# Editing a minibinder against the kinase RsbW

A methionine on a helix of the serine/threonine-protein kinase RsbW from Methylomagnum ishizawai offers a flexible, nonpolar landmark for a binder. Two adjacent glutamates lie farther along that helix, and a nearby loop presents glycines and hydrophobic side chains.

Target sequence: MPNTPNGSAAPAQLKLNLRPDTAELEPLALAVEAFGADRDWSPALIMQINLVLEEIIVNTIDYGYPDGRAGQIEVVLEADATAIHIQIEDDADAFDPFAEAPRPDIAAVLADRPIGGLGVHLVRHYMDVCAYRRAPGRNLISLVKRLPSPASAA

Starting minibinder, 75 residues: DWYLRRRYGYLAFMYFQEIEEEEEEEEEEEEEEEDFEYEFIRDEGDHYVYRFSQRGRRYLFRVYLDGRVVYERLR

Every structure and binding change described here is a computational prediction rather than an experimental observation.

In the starting design, binder Tyr10, Phe13, Phe36, Tyr38 and Phe52 surround the target's methionine, Met47, while binder Arg6 and Arg7 pair with target Glu54 and Glu55. All edits are to the binder. Each variant is built from and compared with the reference, the best design at that point.

## Variant 1

The modeled complex suggests that Trp2 to Tyr with Tyr38 to Glu loosens binding. In the reference, loop residue Trp2 rests against target Leu25 and hydrogen-bonds to target Glu26, while Tyr38, on the binder's first strand, covers target Met47. A carboxylate may suit that nonpolar neighbor poorly, but the variant cannot be placed reliably, so its contacts are unknown. Neither edit is kept.

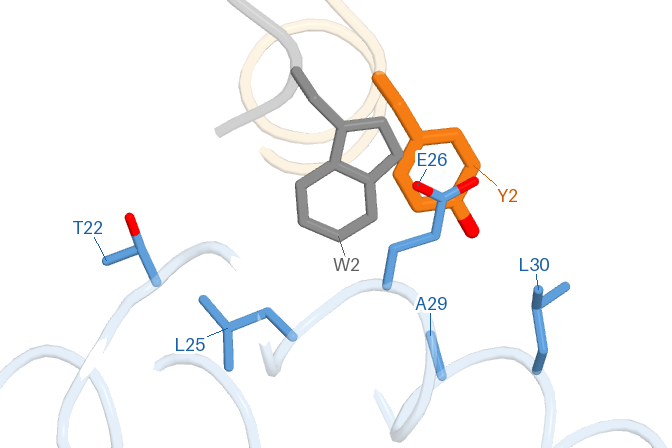
Trp2 to Tyr near target Leu25, Glu26 and Ala29, with the old side chain gray, the new one orange and target residues blue. In every panel, a dashed line is a polar contact in that particular model; the discussion ignores those that don't recur across predictions.

## Variant 2

For Leu11 to Ile, Met14 to Ile and Gln17 to Glu, the predicted consequence is improved binding. All lie on the binder's first helix. Ile11 settles against target Leu118, which the leucine only grazes. Ile14 retains target Leu122 and trades Leu110 and Leu118 for Leu51 and Ile106. Glu17 keeps the hydrogen bond to target Tyr126, packs against that residue and adds a bond to target Gln48. Both nonpolar fit and hydrogen bonding may contribute, and all three edits carry forward.

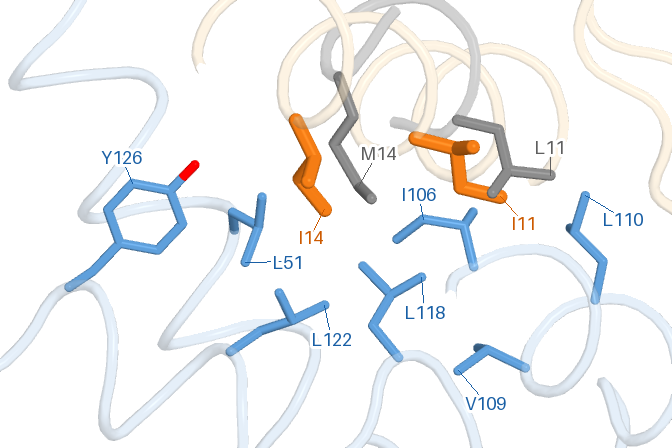
Met14 to Ile and Leu11 to Ile near target Leu51, Ile106, Leu118 and Leu122.

## Variant 3

The model suggests that Arg7 to Phe, Tyr10 to Leu and Glu17 to Tyr leave affinity far lower. The original helix residues supply, respectively, a salt bridge to target Glu55, a hydrogen bond to target Glu54 with surrounding packing, and hydrogen bonds to target Gln48 and Tyr126. No dependable pose emerges, plausibly because so much polar complementarity changes at once. The reference stands.

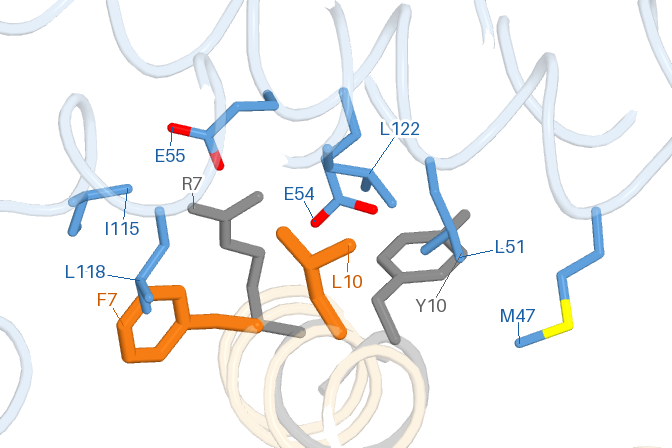
Tyr10 to Leu and Arg7 to Phe near target Met47, Leu51, Glu54 and Glu55.

## Variant 4

In the modeled complex, Gly9 to Met with Phe36 to Glu tightens binding. Met9 extends from the first helix onto target Met47, which glycine scarcely reaches. Loop residue Glu36 stays against target Pro43 and replaces packing on target Ala44 with a hydrogen bond to its backbone. Binder Tyr38 also gains those two residues, while binder Phe52 leaves Met47. Added packing and a carboxylate near the start of a target helix could each help. Both edits are retained.

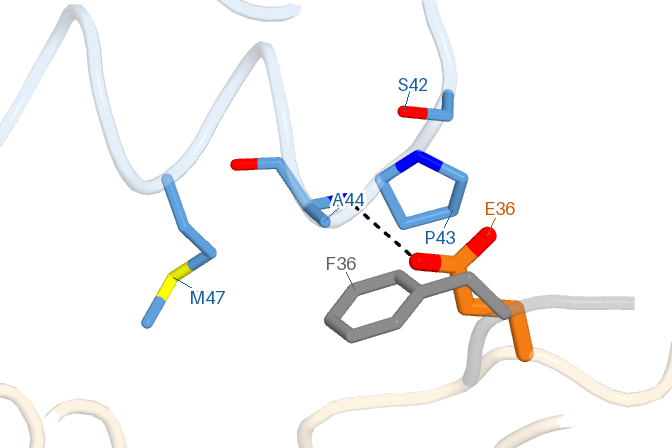
Phe36 to Glu beside target Ser42, Pro43, Ala44 and Met47.

## Variant 5

With Arg7 to Lys and Glu36 to Asp, predicted binding worsens. Arg7 pairs with target Glu55, hydrogen-bonds to the backbone of target Gly116 and leans on target Leu118, whereas lysine merely brushes Gly116. The shorter Asp36 loses the bond to target Ala44. Both edits preserve charge, so reach and geometry appear to matter. Neither is adopted.

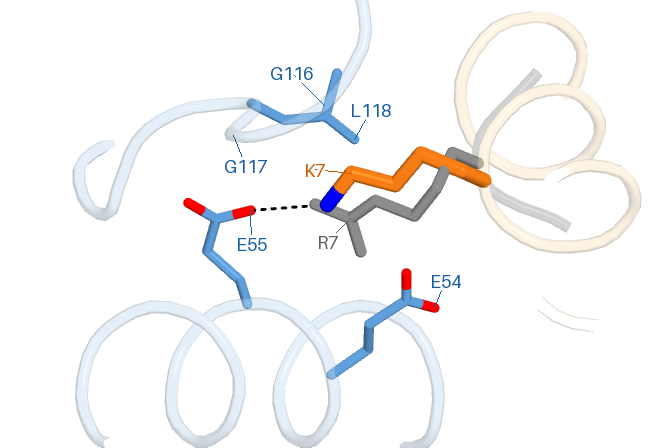
Arg7 to Lys near target Glu55, Gly116 and Leu118.

## Variant 6

Glu17 to Val with Tyr38 to Ala leaves computed affinity much lower. Valine cannot reproduce the glutamate's hydrogen bonds to target Gln48 and Tyr126, and alanine is probably too small to replace a ring spanning target Pro43, Ala44 and Met47. The variant's placement is uncertain, so these explanations rest on the old contacts. The reference is unchanged.

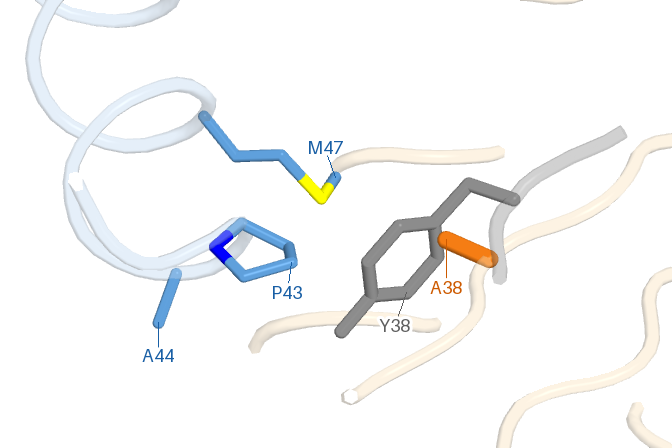
Tyr38 to Ala beside target Pro43, Ala44 and Met47.

## Variant 7

The modeled complex suggests that Glu17 to Gly with Glu36 to His loosens binding greatly. Gly17 gives up target Gln48 and Tyr126 and may also destabilize the binder's helix. His36 remains against target Pro43 but lacks the bond to target Ala44. The two effects cannot be separated, and both edits are discarded.

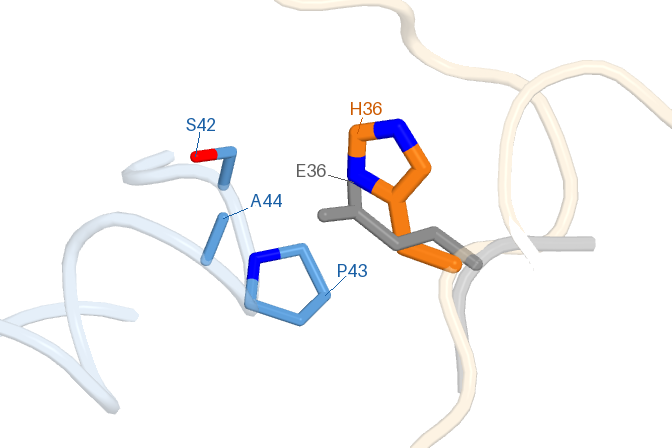
Glu36 to His beside target Ser42, Pro43 and Ala44.

## Variant 8

For Glu17 to Asp with Tyr38 to Ile, the prediction is weaker binding. Asp17 still hydrogen-bonds to target Tyr126 but misses Gln48, and Ile38 holds target Pro43 and Met47 but misses Ala44. Each shorter side chain seems to do only part of the original job. The reference stays.

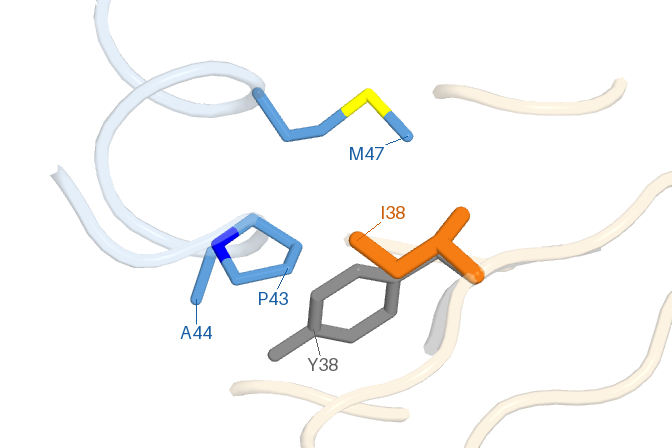
Tyr38 to Ile near target Pro43, Ala44 and Met47.

## Variant 9

The model suggests that Arg7 to Glu with Ile11 to Thr leaves affinity lower. Glu7 replaces a salt bridge with a like charge close to target Glu54 and Glu55, and binder Arg6 loses its own bridge to Glu54. Thr11 contacts target Ile115 instead of Leu118. Repulsion is a likely contributor, though it is not tested alone. Both edits are dropped.

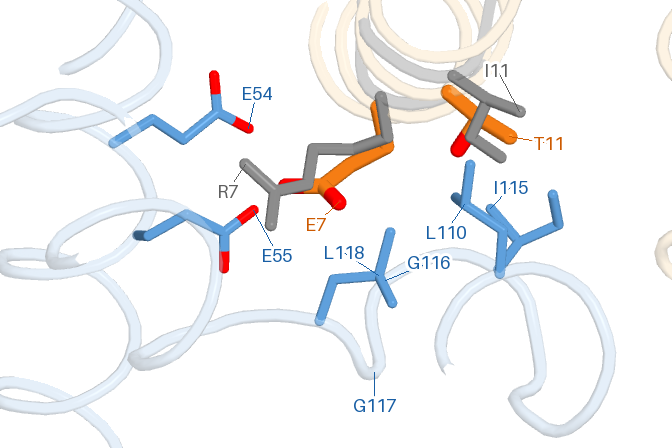
Arg7 to Glu and Ile11 to Thr near target Glu54, Glu55, Ile115 and Leu118.

## Variant 10

Phe13 to His with Tyr38 to Arg sharply loosens modeled binding. In the reference, both rings lie against target Ala44 and Met47, and Phe13, on the first helix, also meets target Gln48. Polar or charged replacements probably fit this largely nonpolar patch badly, although there is no trustworthy pose to confirm it. Neither carries forward.

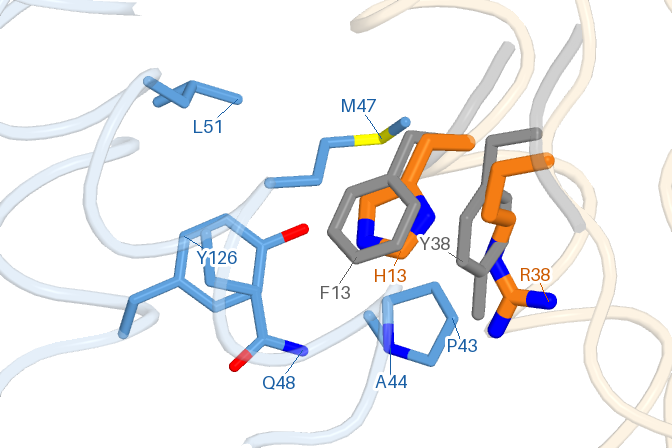
Phe13 to His and Tyr38 to Arg around target Ala44, Met47 and Gln48.

## Variant 11

With Arg6 to Gln, Met9 to Gly and Glu36 to Phe, binding is predicted to worsen. Gln6, on the first helix, forfeits salt bridges to target Glu33 and Glu54, and Gly9 largely releases target Met47. Phe36 covers target Pro43, Ala44 and Met47 but cannot make the glutamate's backbone bond. Two of these edits undo variant 4, which could explain the decline without implicating position 6. The reference stands.

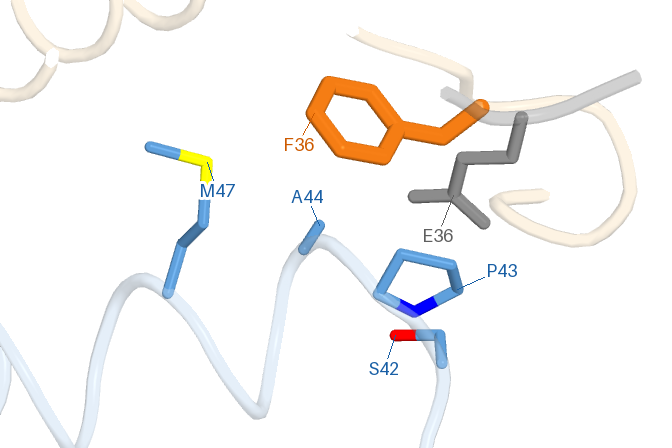
Glu36 to Phe beside target Pro43, Ala44 and Met47.

## Variant 12

Tyr3 to Trp, Arg6 to Leu and Ile14 to Phe leave expected affinity lower. Trp3, early in the first helix, keeps target Thr22 and Leu25, while Leu6 loses the arginine's salt bridges. Phe14 exchanges target Leu51 and Leu110 for His125 and Tyr126, suggesting that the ring does not fit where isoleucine sits. No single edit can be blamed, and none is kept.

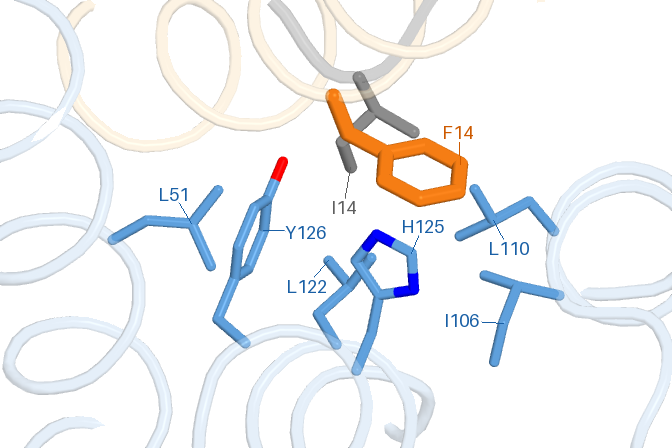
Ile14 to Phe among target Leu51, Leu110, Leu122, His125 and Tyr126.

## Variant 13

The modeled complex suggests that Glu28 to Gly with Glu36 to Met tightens binding. Met36 trades the backbone hydrogen bond for packing across target Pro43, Ala44 and Met47. Binder Tyr38 withdraws from Pro43 and Ala44, while binder Asp35 gains Pro43 and binder Phe52 regains Met47. A flexible nonpolar chain may suit this patch. Loop position 28 has no lasting target contact either way, though it could act indirectly. Both edits enter the reference.

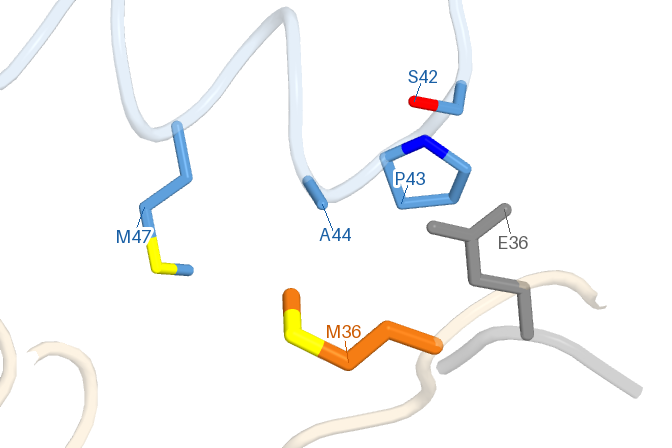
Glu36 to Met beside target Pro43, Ala44 and Met47.

## Variant 14

For Arg6 to Tyr with Glu33 to Gln, the predicted consequence is much weaker binding. Tyr6 abandons the salt bridge to target Glu54 and hydrogen-bonds to the target's own Glu33. Binder position 33, in a loop, stays off the target in both designs. Since binder Arg7 takes over the Glu54 bridge, the contacts do not explain so large a decline. The edits are rejected.

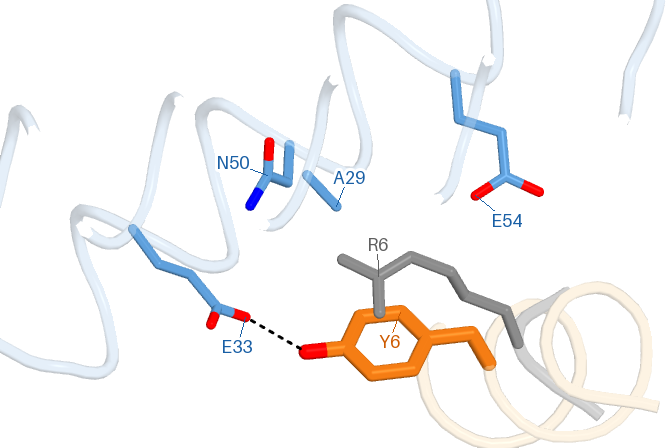
Arg6 to Tyr near target Glu33, Asn50 and Glu54.

## Variant 15

The model suggests that Arg6 to Val with Asp66 to Leu leaves affinity about where it was. Val6 only skims target Glu54, but binder Arg7 again picks up the salt bridge, perhaps compensating. Loop position 66 loses a marginal contact with target Ile115. Arginine at position 6 thus appears dispensable, but the reference is unchanged.

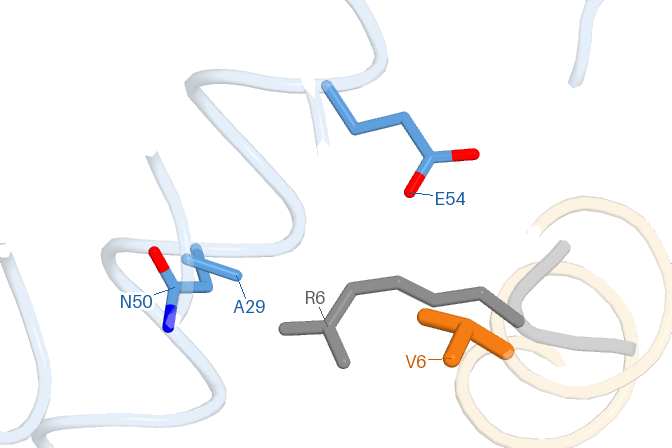
Arg6 to Val near target Ala29, Asn50 and Glu54.

## Variant 16

In the modeled complex, Arg6 to Asn with Glu21 to Arg tightens binding. Asn6 releases target Glu54, and helix position 21 has no persistent target contact before or after. Binder Arg7 now bridges both target glutamates, binder Tyr3 gains packing on Glu54 and binder Ile11 meets target Arg113, although binder Tyr10 loses its hydrogen bond to Glu54. The extra Arg7 bridge also appears in variants 14 and 15, so it cannot alone explain the gain. Both edits carry forward.

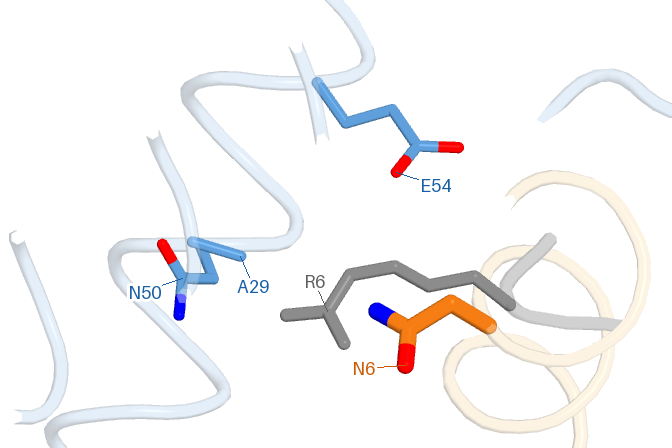
Arg6 to Asn near target Ala29, Asn50 and Glu54.

## Variant 17

With Arg7 to Ala and Gly67 to Ala, computed binding worsens. Ala7 loses the salt bridges to target Glu54 and Glu55, along with the hold on target Gly116 and Leu118. On the binder's fourth strand, Ala67 loses the backbone hydrogen bond that glycine makes to target Arg113. Either loss could matter, and neither edit is retained.

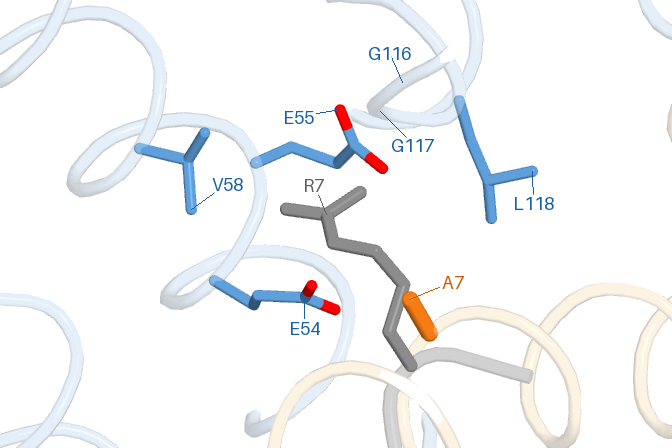
Arg7 to Ala near target Glu54, Glu55, Gly116 and Leu118.

## Variant 18

Glu24 to Ala with Arg55 to Asn leaves predicted affinity essentially unchanged. These binder positions, in the first helix and a loop respectively, engage the target steadily in neither design, which fits the neutral result. The reference stays.

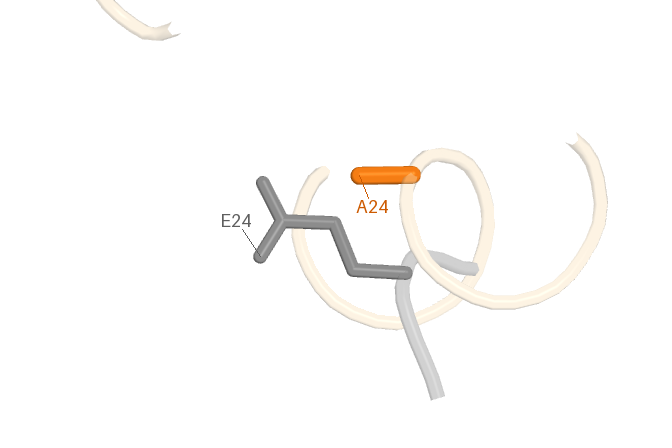
Glu24 to Ala, with no target residue close enough to be drawn.

## Variant 19

The modeled complex suggests that Ile11 to Val with Gly67 to Pro loosens binding greatly. Both original residues engage target Arg113, Ile11 by packing and Gly67 through its backbone. Valine shortens the side chain and proline may distort the strand, but the pose is too uncertain to verify either explanation. Both edits are discarded.

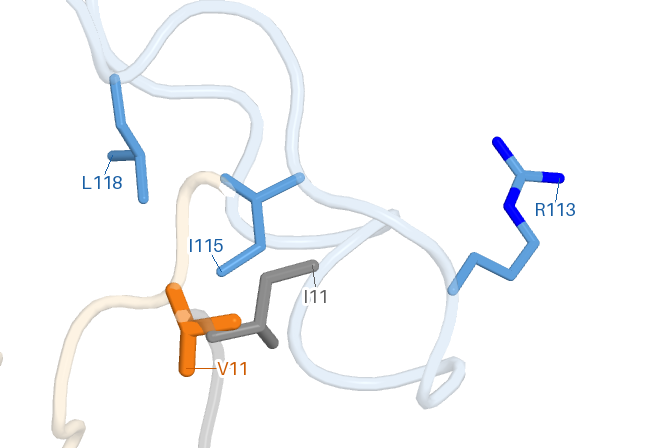
Ile11 to Val near target Arg113, Ile115 and Leu118.

## The final design and what the target favors

Variant 16 is the overall best, with a confidently modeled interface and far better predicted binding than the start. Its net edits are Arg6 to Asn, Gly9 to Met, Leu11 to Ile, Met14 to Ile, Gln17 to Glu, Glu21 to Arg, Glu28 to Gly and Phe36 to Met.

Final sequence: DWYLRNRYMYIAFIYFEEIEREEEEEEGEEEEEEDMEYEFIRDEGDHYVYRFSQRGRRYLFRVYLDGRVVYERLR

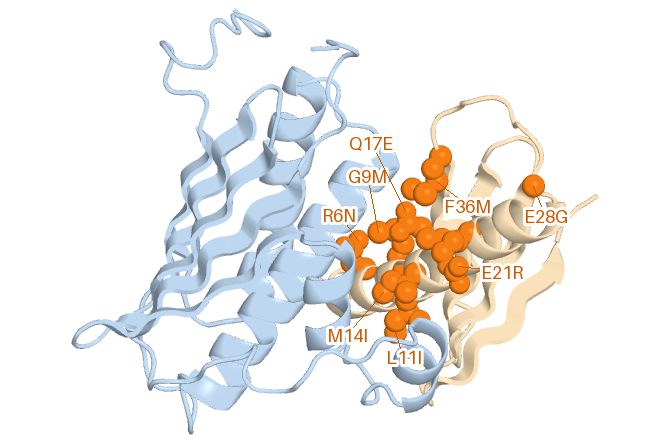
The final complex, with the target pale blue, the binder pale orange and side chains that differ from the start as orange spheres.

Because the edits come in groups, preferences at single positions are inferences. The predictions favor a nonpolar enclosure around target Met47, built from binder Met9, Tyr10, Phe13, Met36, Tyr38 and Phe52. They also favor aromatic residues at binder positions 2 and 3 against target Leu25, and isoleucines at 11 and 14 against target Arg113 and the nearby leucines.

The favored polar anchors are long side chains: arginine at binder position 7, spanning target Glu54, Glu55 and the Gly116 backbone, and glutamate at 17, reaching target Gln48 and Tyr126. Glycine at binder position 67 preserves a backbone bond to target Arg113, while position 6 needs no charge.

On the binder, the predictions argue against an acid or a shorter chain at 7, shortening the glutamate at 17, charged or smaller residues at 38, histidine at 13, aromatic rings at 6 or 14, and replacing the glycine at 67.